The target is a CBS domain containing protein. The site on it combines a helical surface with a neighboring loop, and the binder is a nanobody.

Target sequence: MSRYQYVRDIMAKPVLTTTPDTALNVALGTMLQKRIHRLPVVDSSNPNKVVGIVTERNLRLAADSPFLEESAQEVLEHLAKHKVGEIMRSSVTTVTEDASIVEAAKMMRVSNVGGVPVLDKQGQLVGIITRTDMIDHLIRVLEPLDEGQRE

Starting nanobody, numbered sequentially along its chain: QVKLEESGGGLVQAGGSLRLSCAASERDFIPAFMAWFRQAPGAEREFVAVIKWLLGIAYYADSVKGRFTISRDNAKVTVYLQMNNLKREDTAVYFCAVRTGGRGAKGSGSYDYWGQGTQVTVSS

Computed backbone of the complex, before any changes:
């Protein structure tokens, strides 16, 4: 039996966040610099309260032009004029830290999402669990079986 | 795989108004762009209006600026075209189109999914 049974056992923490008032270019910059693909959006006055989620895909879609070729500078200027609150998903799928890993995986599959914010019992943001965390867990579980076959 | 259902076409007198709607079949679908094109008999399909879905920013063909307004309802994945001060030259089949991503394309060839079209006829 694996000692990794709950979301808290494999989730990423601390979690990087953004706010509704953050400019889109700043949010994109954070994602690129930290090599992450989504940010929970927290209330500007309460950093423990999730109010949305924004993804790299949403930012790329917001940057795209329908039929005019824009320079990189023009794209950045457009992103700088708009804020996370304008494009974030306000109906956020979440899990609790004491949910099973299986429950979280099923939720991610059914909701077709690559990551979900993790809340404590008080509803406060404590982490994020992603598709990558699920894959890493799978490797952790299966790798010992493969090691018995080396050499 | 996305189906588009247009509605709201019909016959209207010059100077009148119509409102077209186009709903996508998938509620969790987030397009890059939704657009309206039109095609008069014997003519090529031409661009009318497009909306950047996430930001709601609209672009228009010169021939309809000031008279037509494109808008969307995120929850219903539905785009609208409010057509005011209609002219005889606005008579056409109007098509809804969706583009999932990309940039730099200007014509109908860059759109991934199309509706069946709805007829708009402007009488004098």
């Amino acid at each position: 039996m694996s000692r990794y049974q709950y979301v808290r056992d494999i989730m990423a923490k601390p979690v990087l966040t953004t706010t509704p008032d953050t400019a889109l270019n700043v949010a994109l910059g954070t994602m690129l610099q930290k090599r992450i693909h989504r940010l929970p959006v927290v209330d500007s006055s309460n950093p423990n309260k999730v109010v949305g989620i924004v993804t790299e895909r949403n930012l790329r879609l917001a940057a795209d032009s329908p039929f005019l070729e824009e320079s990189a500078q023009e794209v950045l200027e457009h992103l700088a004029k708009h804020k996370v609150g304008e494009i974030m998903r306000s109906s956020v799928t979440t899990v609790t830290e004491d949910a099973s890993i299986v429950e979280a995986a099923k939720m991610m599959r059914v909701s077709n999402v690559g990551g979900v914010p993790v809340l404590d019992k008080q509803g406060q943001l404590v982490g994020i669990i992603t598709r990558t965390d699920m894959i890493d867990h799978l490797i952790r579980v299966l790798e010992p079986l493969d090691e018995g076959q080396r050499e | 795989q996305v189906k588009l259902e247009e509605s709201g076409g019909g016959l209207v007198q010059a100077g009148g108004s119509l409102r077209l709607s186009c709903a996508a079949s998938e509620r969790d679908f987030i397009p890059a762009f939704m657009a309206w094109f039109r095609q008069a008999p014997g003519a090529e399909r031409e661009f009318v209006a497009v909306i950047k879905w996430l930001l709601g920013i609209a672009y228009y063909a010169d021939s309809v600026k000031g008279r037509f307004t494109i808008s969307r309802d995120n929850a219903k994945v539905t785009v609208y075209l409010q057509m005011n001060n209609l002219k005889r030259e606005d008579t056409a089949v109007y098509f809804c189109a969706v583009r999932t991503g990309g940039r730099g394309a200007k014509g109908s060839g860059s759109y991934d999914y199309w509706g069946q079209g709805t007829q708009v006829t402007v009488s004098s």

At the start, the binder's L54 and L55 cover the helical surface, while its F33, F47, V50, Y59 and K106 gather around the target loop from D64 to F67. All structures and binding effects here are computed, not measured.

## Positions 33 and 99

Binder F33 rests against target D64, S65 and P66, while R99 has no consistent contact. How do F to Y at position 33 and R to F at 99 affect binding?

The variant is predicted to underperform the start, which remains the running best. It has no reliable bound structure, so neither substitution can be singled out.

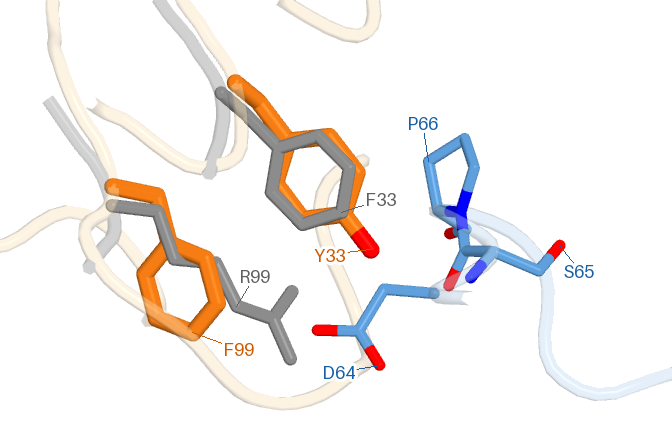
F to Y at 33 and R to F at 99, with old side chains gray, new ones orange, and target D64, S65 and P66 blue. The close-ups each come from a single predicted structure, whose polar contacts are dashed; only those that persist from model to model count as bonds in the text.

## Positions 59 and 104

Binder Y59 lies against target P66 and F67, and G104 grazes the same loop. Would Y to I at position 59 and G to L at 104 hurt the grip?

Yes, binding is predicted to weaken. No dependable pose emerges, but isoleucine may cover those target rings less well than flat tyrosine.

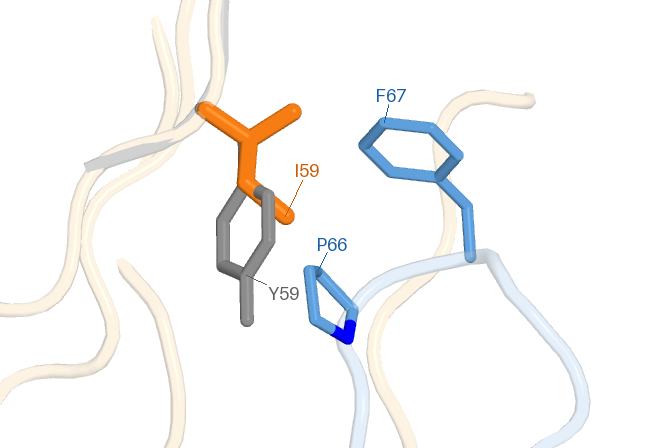
Y to I at 59, overlaid on the earlier pose beside target P66 and F67.

## Positions 33 and 59

The binder's F33 and Y59 both touch target P66. How does a variant with F to I at position 33 and Y to H at 59 stack up?

It falls behind in the prediction, with its placement uncertain. Proline packs well against aromatic faces, so removing one and shrinking another may be costly.

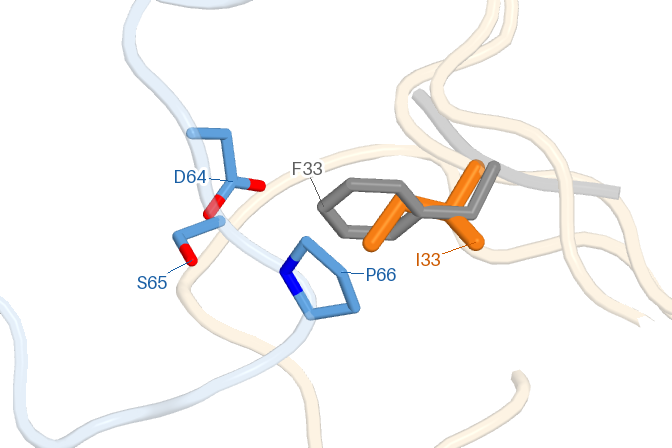
F to I at 33, with target D64, S65 and P66.

## Positions 33 and 54

Binder L54 nestles among target N58, L61 and I87, while F33 meets the loop. What comes of L to Y at position 54 with F to Y at 33?

The variant is predicted to bind less well than the start. Its contacts are unresolved, though both added hydroxyls would need partners if buried.

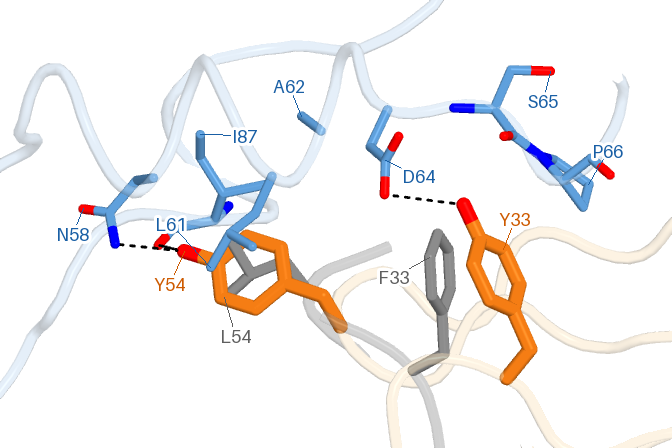
Tyrosine substitutions at 54 and 33, near target N58, L61, P66 and I87.

## Positions 54 and 106

Binder K106 leans on target F67, and L54 sits on the helices. Would L to F at position 54 and K to F at 106 loosen the hold?

Yes, weaker binding is expected. Without a trustworthy pose, it is unclear which ring is responsible.

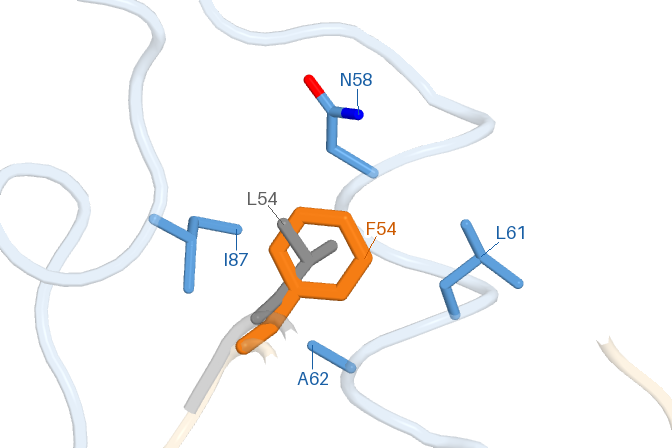
L to F at 54, among target N58, L61, A62 and I87.

## Positions 30 and 55

The backbone of binder I30 hydrogen bonds to target R57, and binder L55 contacts target A62, H82 and I87. Where do I to Y at position 30 and L to Y at 55 leave the design?

Behind the running best, as modelled. The geometry is uncertain, but tyrosine may be too bulky at either position.

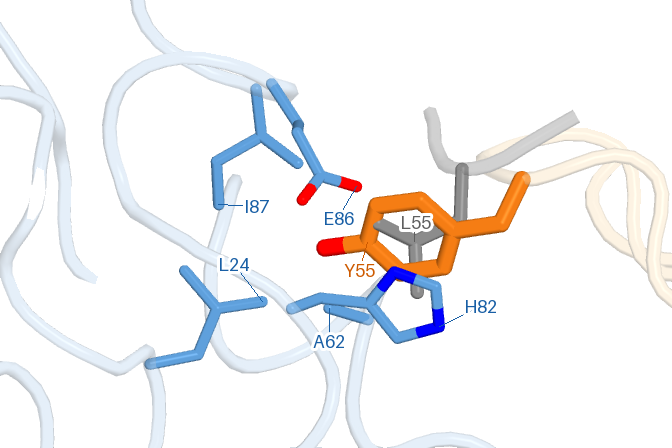
L to Y at 55, near target A62, H82 and I87.

## Positions 55 and 106

Binder L55 touches the helical surface, and K106 meets target F67. How do L to M at position 55 and K to Q at 106 fare?

They are expected to do worse than the start. No clear pose results, though flexible methionine or shorter glutamine could pack less firmly.

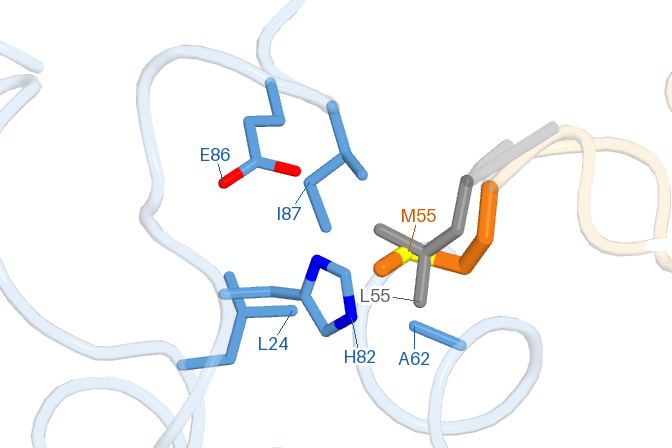
L to M at 55, near target A62, H82 and I87.

## Positions 30, 54 and 105

Binder A105 brushes target P66 and F67, while binder I30 and L54 engage the helices. Would I to T at position 30, L to F at 54 and A to E at 105 hurt binding?

Yes, predicted binding is weaker, with no settled placement. Phenylalanine at 54 again accompanies a loss, which suggests a poor fit without proving it.

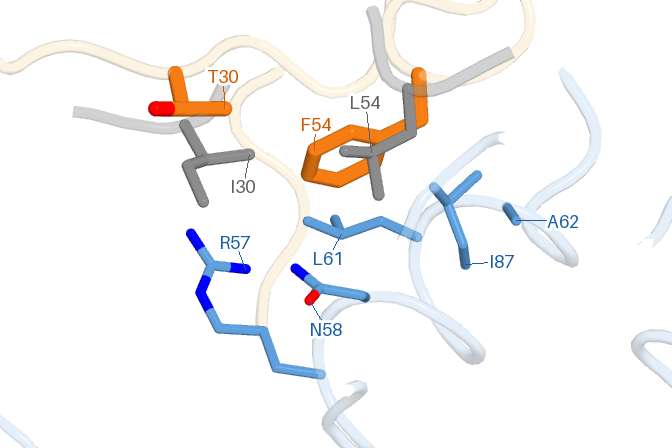
L to F at 54 and I to T at 30, with target R57, N58, L61 and I87.

## Positions 54 and 103

Binder R103 skims target S65, E70 and V75, and binder L54 lies against the helices. How does L to W at position 54 with R to V at 103 compare?

It is predicted to trail the running best. Its contacts cannot be read reliably, but another loss with a ring at 54 hints at limited room.

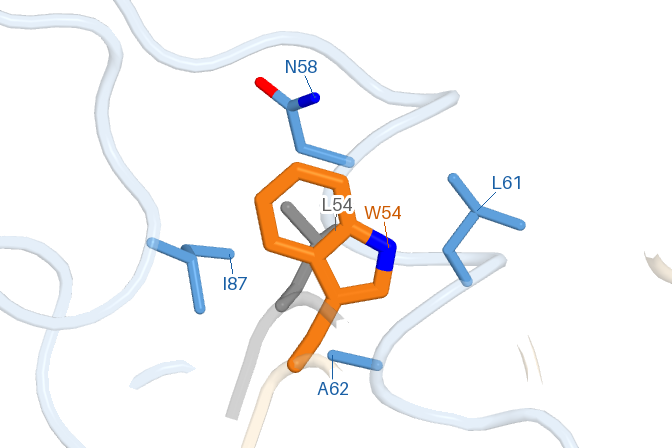
L to W at 54, among target N58, L61, A62 and I87.

## Positions 32 and 104

Binder A32 just reaches target L61, and binder G104 lightly touches target S65 and F67. What is the effect of A to H at position 32 and G to R at 104?

As modelled, the variant underperforms the start. It lacks a convincing pose, and either larger side chain might crowd the interface.

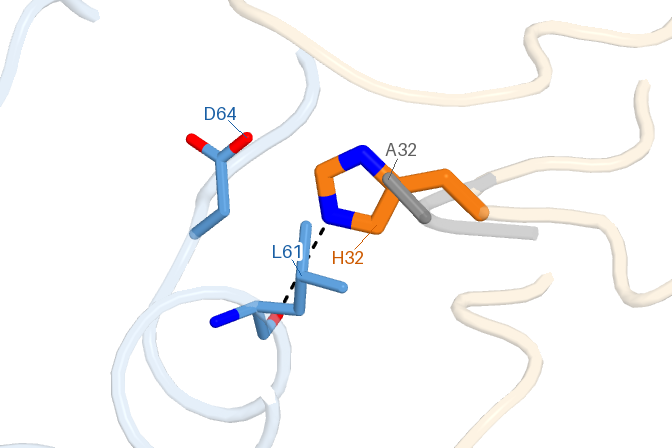
A to H at 32, beside target L61 and D64.

## Positions 52, 100 and 103

Binder K52 hydrogen bonds to the backbone of target A62 and D64, while binder T100 and R103 make only glancing contact. Would K to F at position 52, T to V at 100 and R to K at 103 weaken the grip?

Yes, according to the prediction, which leaves the pose in doubt. Phenylalanine cannot donate lysine's hydrogen bonds, a plausible but unisolated cause.

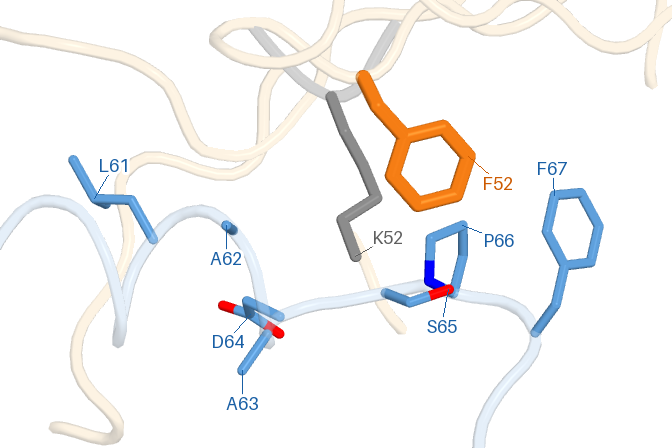
K to F at 52, alongside target L61 through F67.

## Positions 50 and 104

Binder V50 presses on target P66, with G104 at the loop's edge. How do V to E at position 50 and G to Q at 104 measure up?

They are expected to fall short of the running best. The arrangement is unclear, but burying a charge against proline is likely unfavorable.

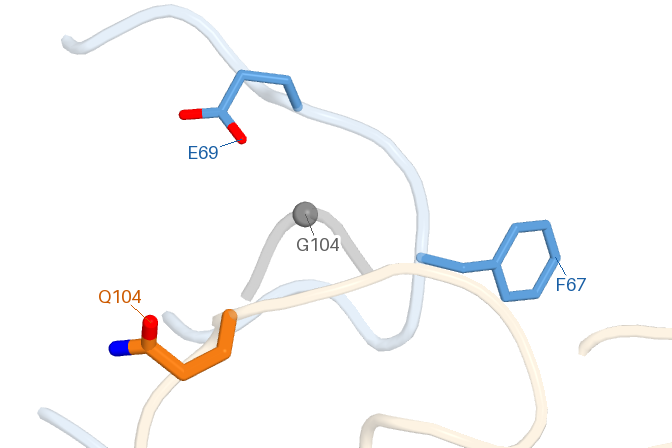
G to Q at 104, overlaid on the earlier pose near target F67 and E69.

## Positions 59, 104 and 105

Binder Y59 covers target P66 and F67, and binder G104 and A105 graze that loop. How do Y to E at position 59, G to S at 104 and A to S at 105 affect binding?

They are predicted to weaken it, so the start is still the running best. No firm pose emerges, though these polar replacements may suit the nonpolar rings poorly.

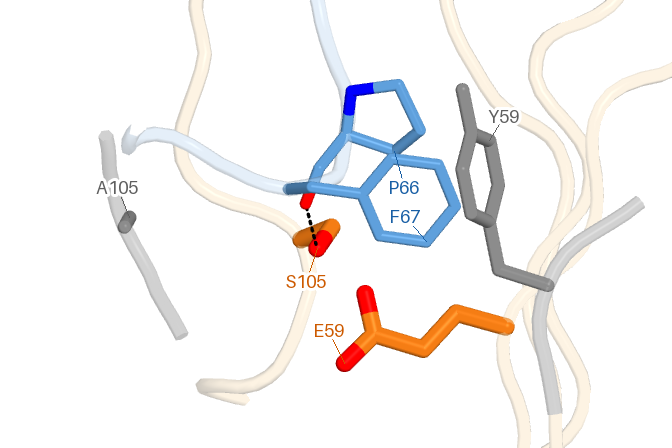
Y to E at 59 and A to S at 105, with target P66 and F67.

## Positions 101 and 106

Binder G101 brushes target D64, and binder K106 lies along target F67. Would G to M at position 101 and K to F at 106 hurt the grip?

No, predicted binding improves, and this becomes the running best. F106 contacts target P66 as well as F67, M101 only grazes target L61 and D64, and binder I30 gains packing against target L61. Aromatic coverage of the loop is the likelier explanation, although neither substitution is tested alone. It also suggests that F54 was the liability when paired with F106 earlier.

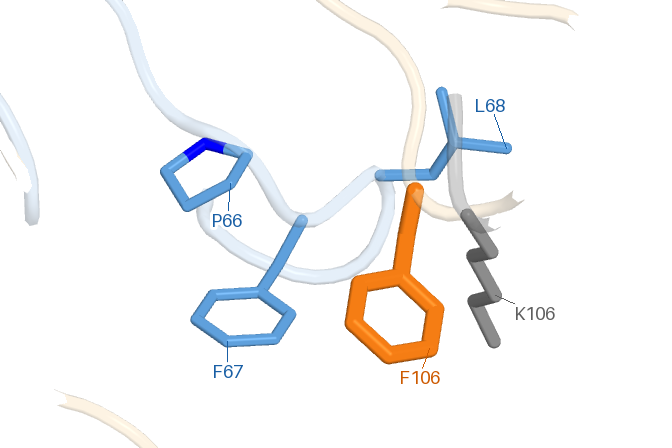
K to F at 106, with target P66, F67 and L68.

## Positions 50 and 110

Binder V50 touches target P66, while S110 has no lasting contact. How do V to M at position 50 and S to D at 110 stack up against the new running best?

They come out ahead in the prediction, and both carry forward. M50 stays against P66, D110 just reaches target L68, and binder D28 gains a salt bridge to target R89. Longer, still nonpolar methionine may fill the space beside proline better, but its share of the gain is unknown.

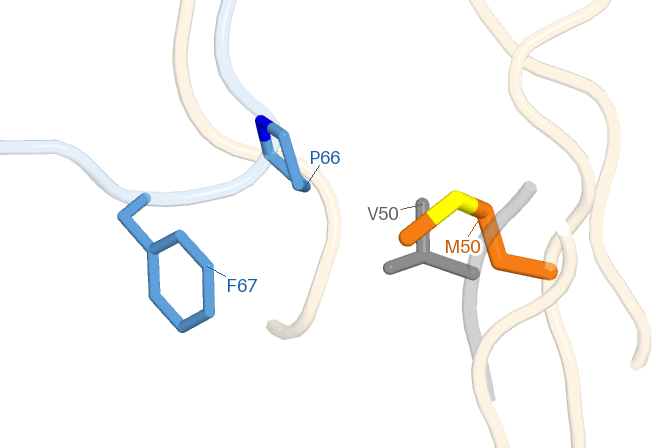
V to M at 50, beside target P66 and F67.

## Positions 30, 99 and 101

Binder I30 bonds to target R57 and rests on L61. Binder R99 lacks a steady partner, and M101 skims target R57, L61 and D64. What follows from I to T at position 30, R to K at 99 and M back to G at 101?

The variant is predicted to outperform the running best and replaces it. T30 keeps isoleucine's contacts, K99 finds no regular partner, G101 lightly touches target L61 and D64, and binder D28 loses its salt bridge. These contacts do not explain the gain, though M101 and the bridge appear dispensable.

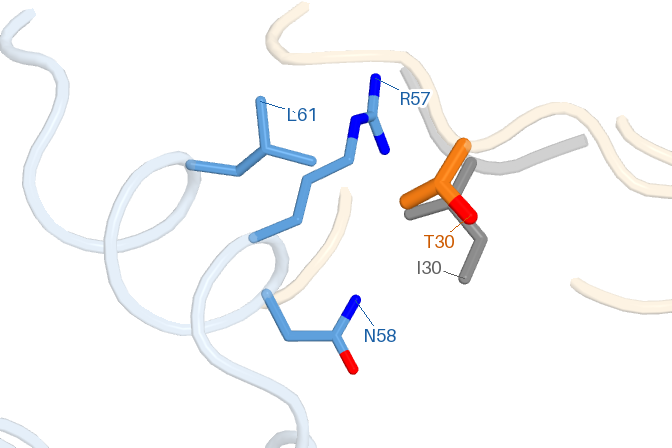
I to T at 30, with target R57, N58 and L61.

## What this target wants

That last variant is the overall best: QVKLEESGGGLVQAGGSLRLSCAASERDFTPAFMAWFRQAPGAEREFVAMIKWLLGIAYYADSVKGRFTISRDNAKVTVYLQMNNLKREDTAVYFCAVKTGGRGAFGSGDYDYWGQGTQVTVSS

It carries T30, M50, K99, F106 and D110. It is predicted to bind far better than the start, with moderate confidence in the modelled interface.

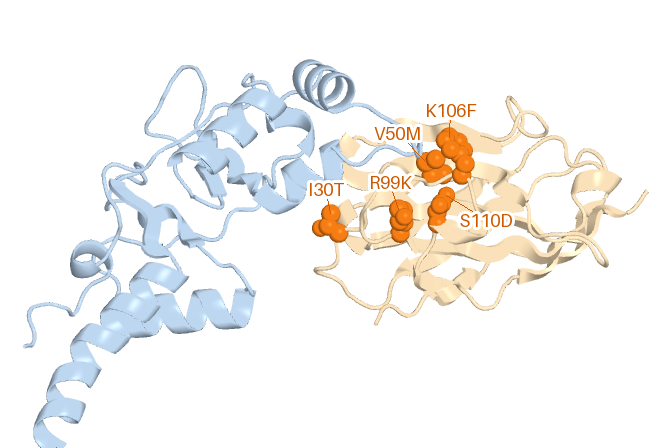
The final complex, with the target pale blue, the binder pale orange and changed side chains as orange spheres.

The predictions favor surrounding target P66 and F67 with aromatic and nonpolar side chains: rings at binder positions 33, 59 and 106, and methionine at 50. On the helical surface, they favor leucines at binder 54 and 55, with isoleucine or threonine at 30 against target L61.

Hydrogen bonds complete the modelled fit. Binder K52 reaches target H78 and the backbone of A62 and D64, while the backbone of binder T30 holds target R57. In the binder's CDR3, G102 through A105 bond to target D64, S65, P66, L68 and E70, largely through backbone atoms, which argues for keeping R103 and its small neighbors.

The predictions discourage rings at binder 52, 54 or 55, tyrosine at 33, glutamate near target P66, and replacing G104. Because every variant combines substitutions, these preferences remain inferences.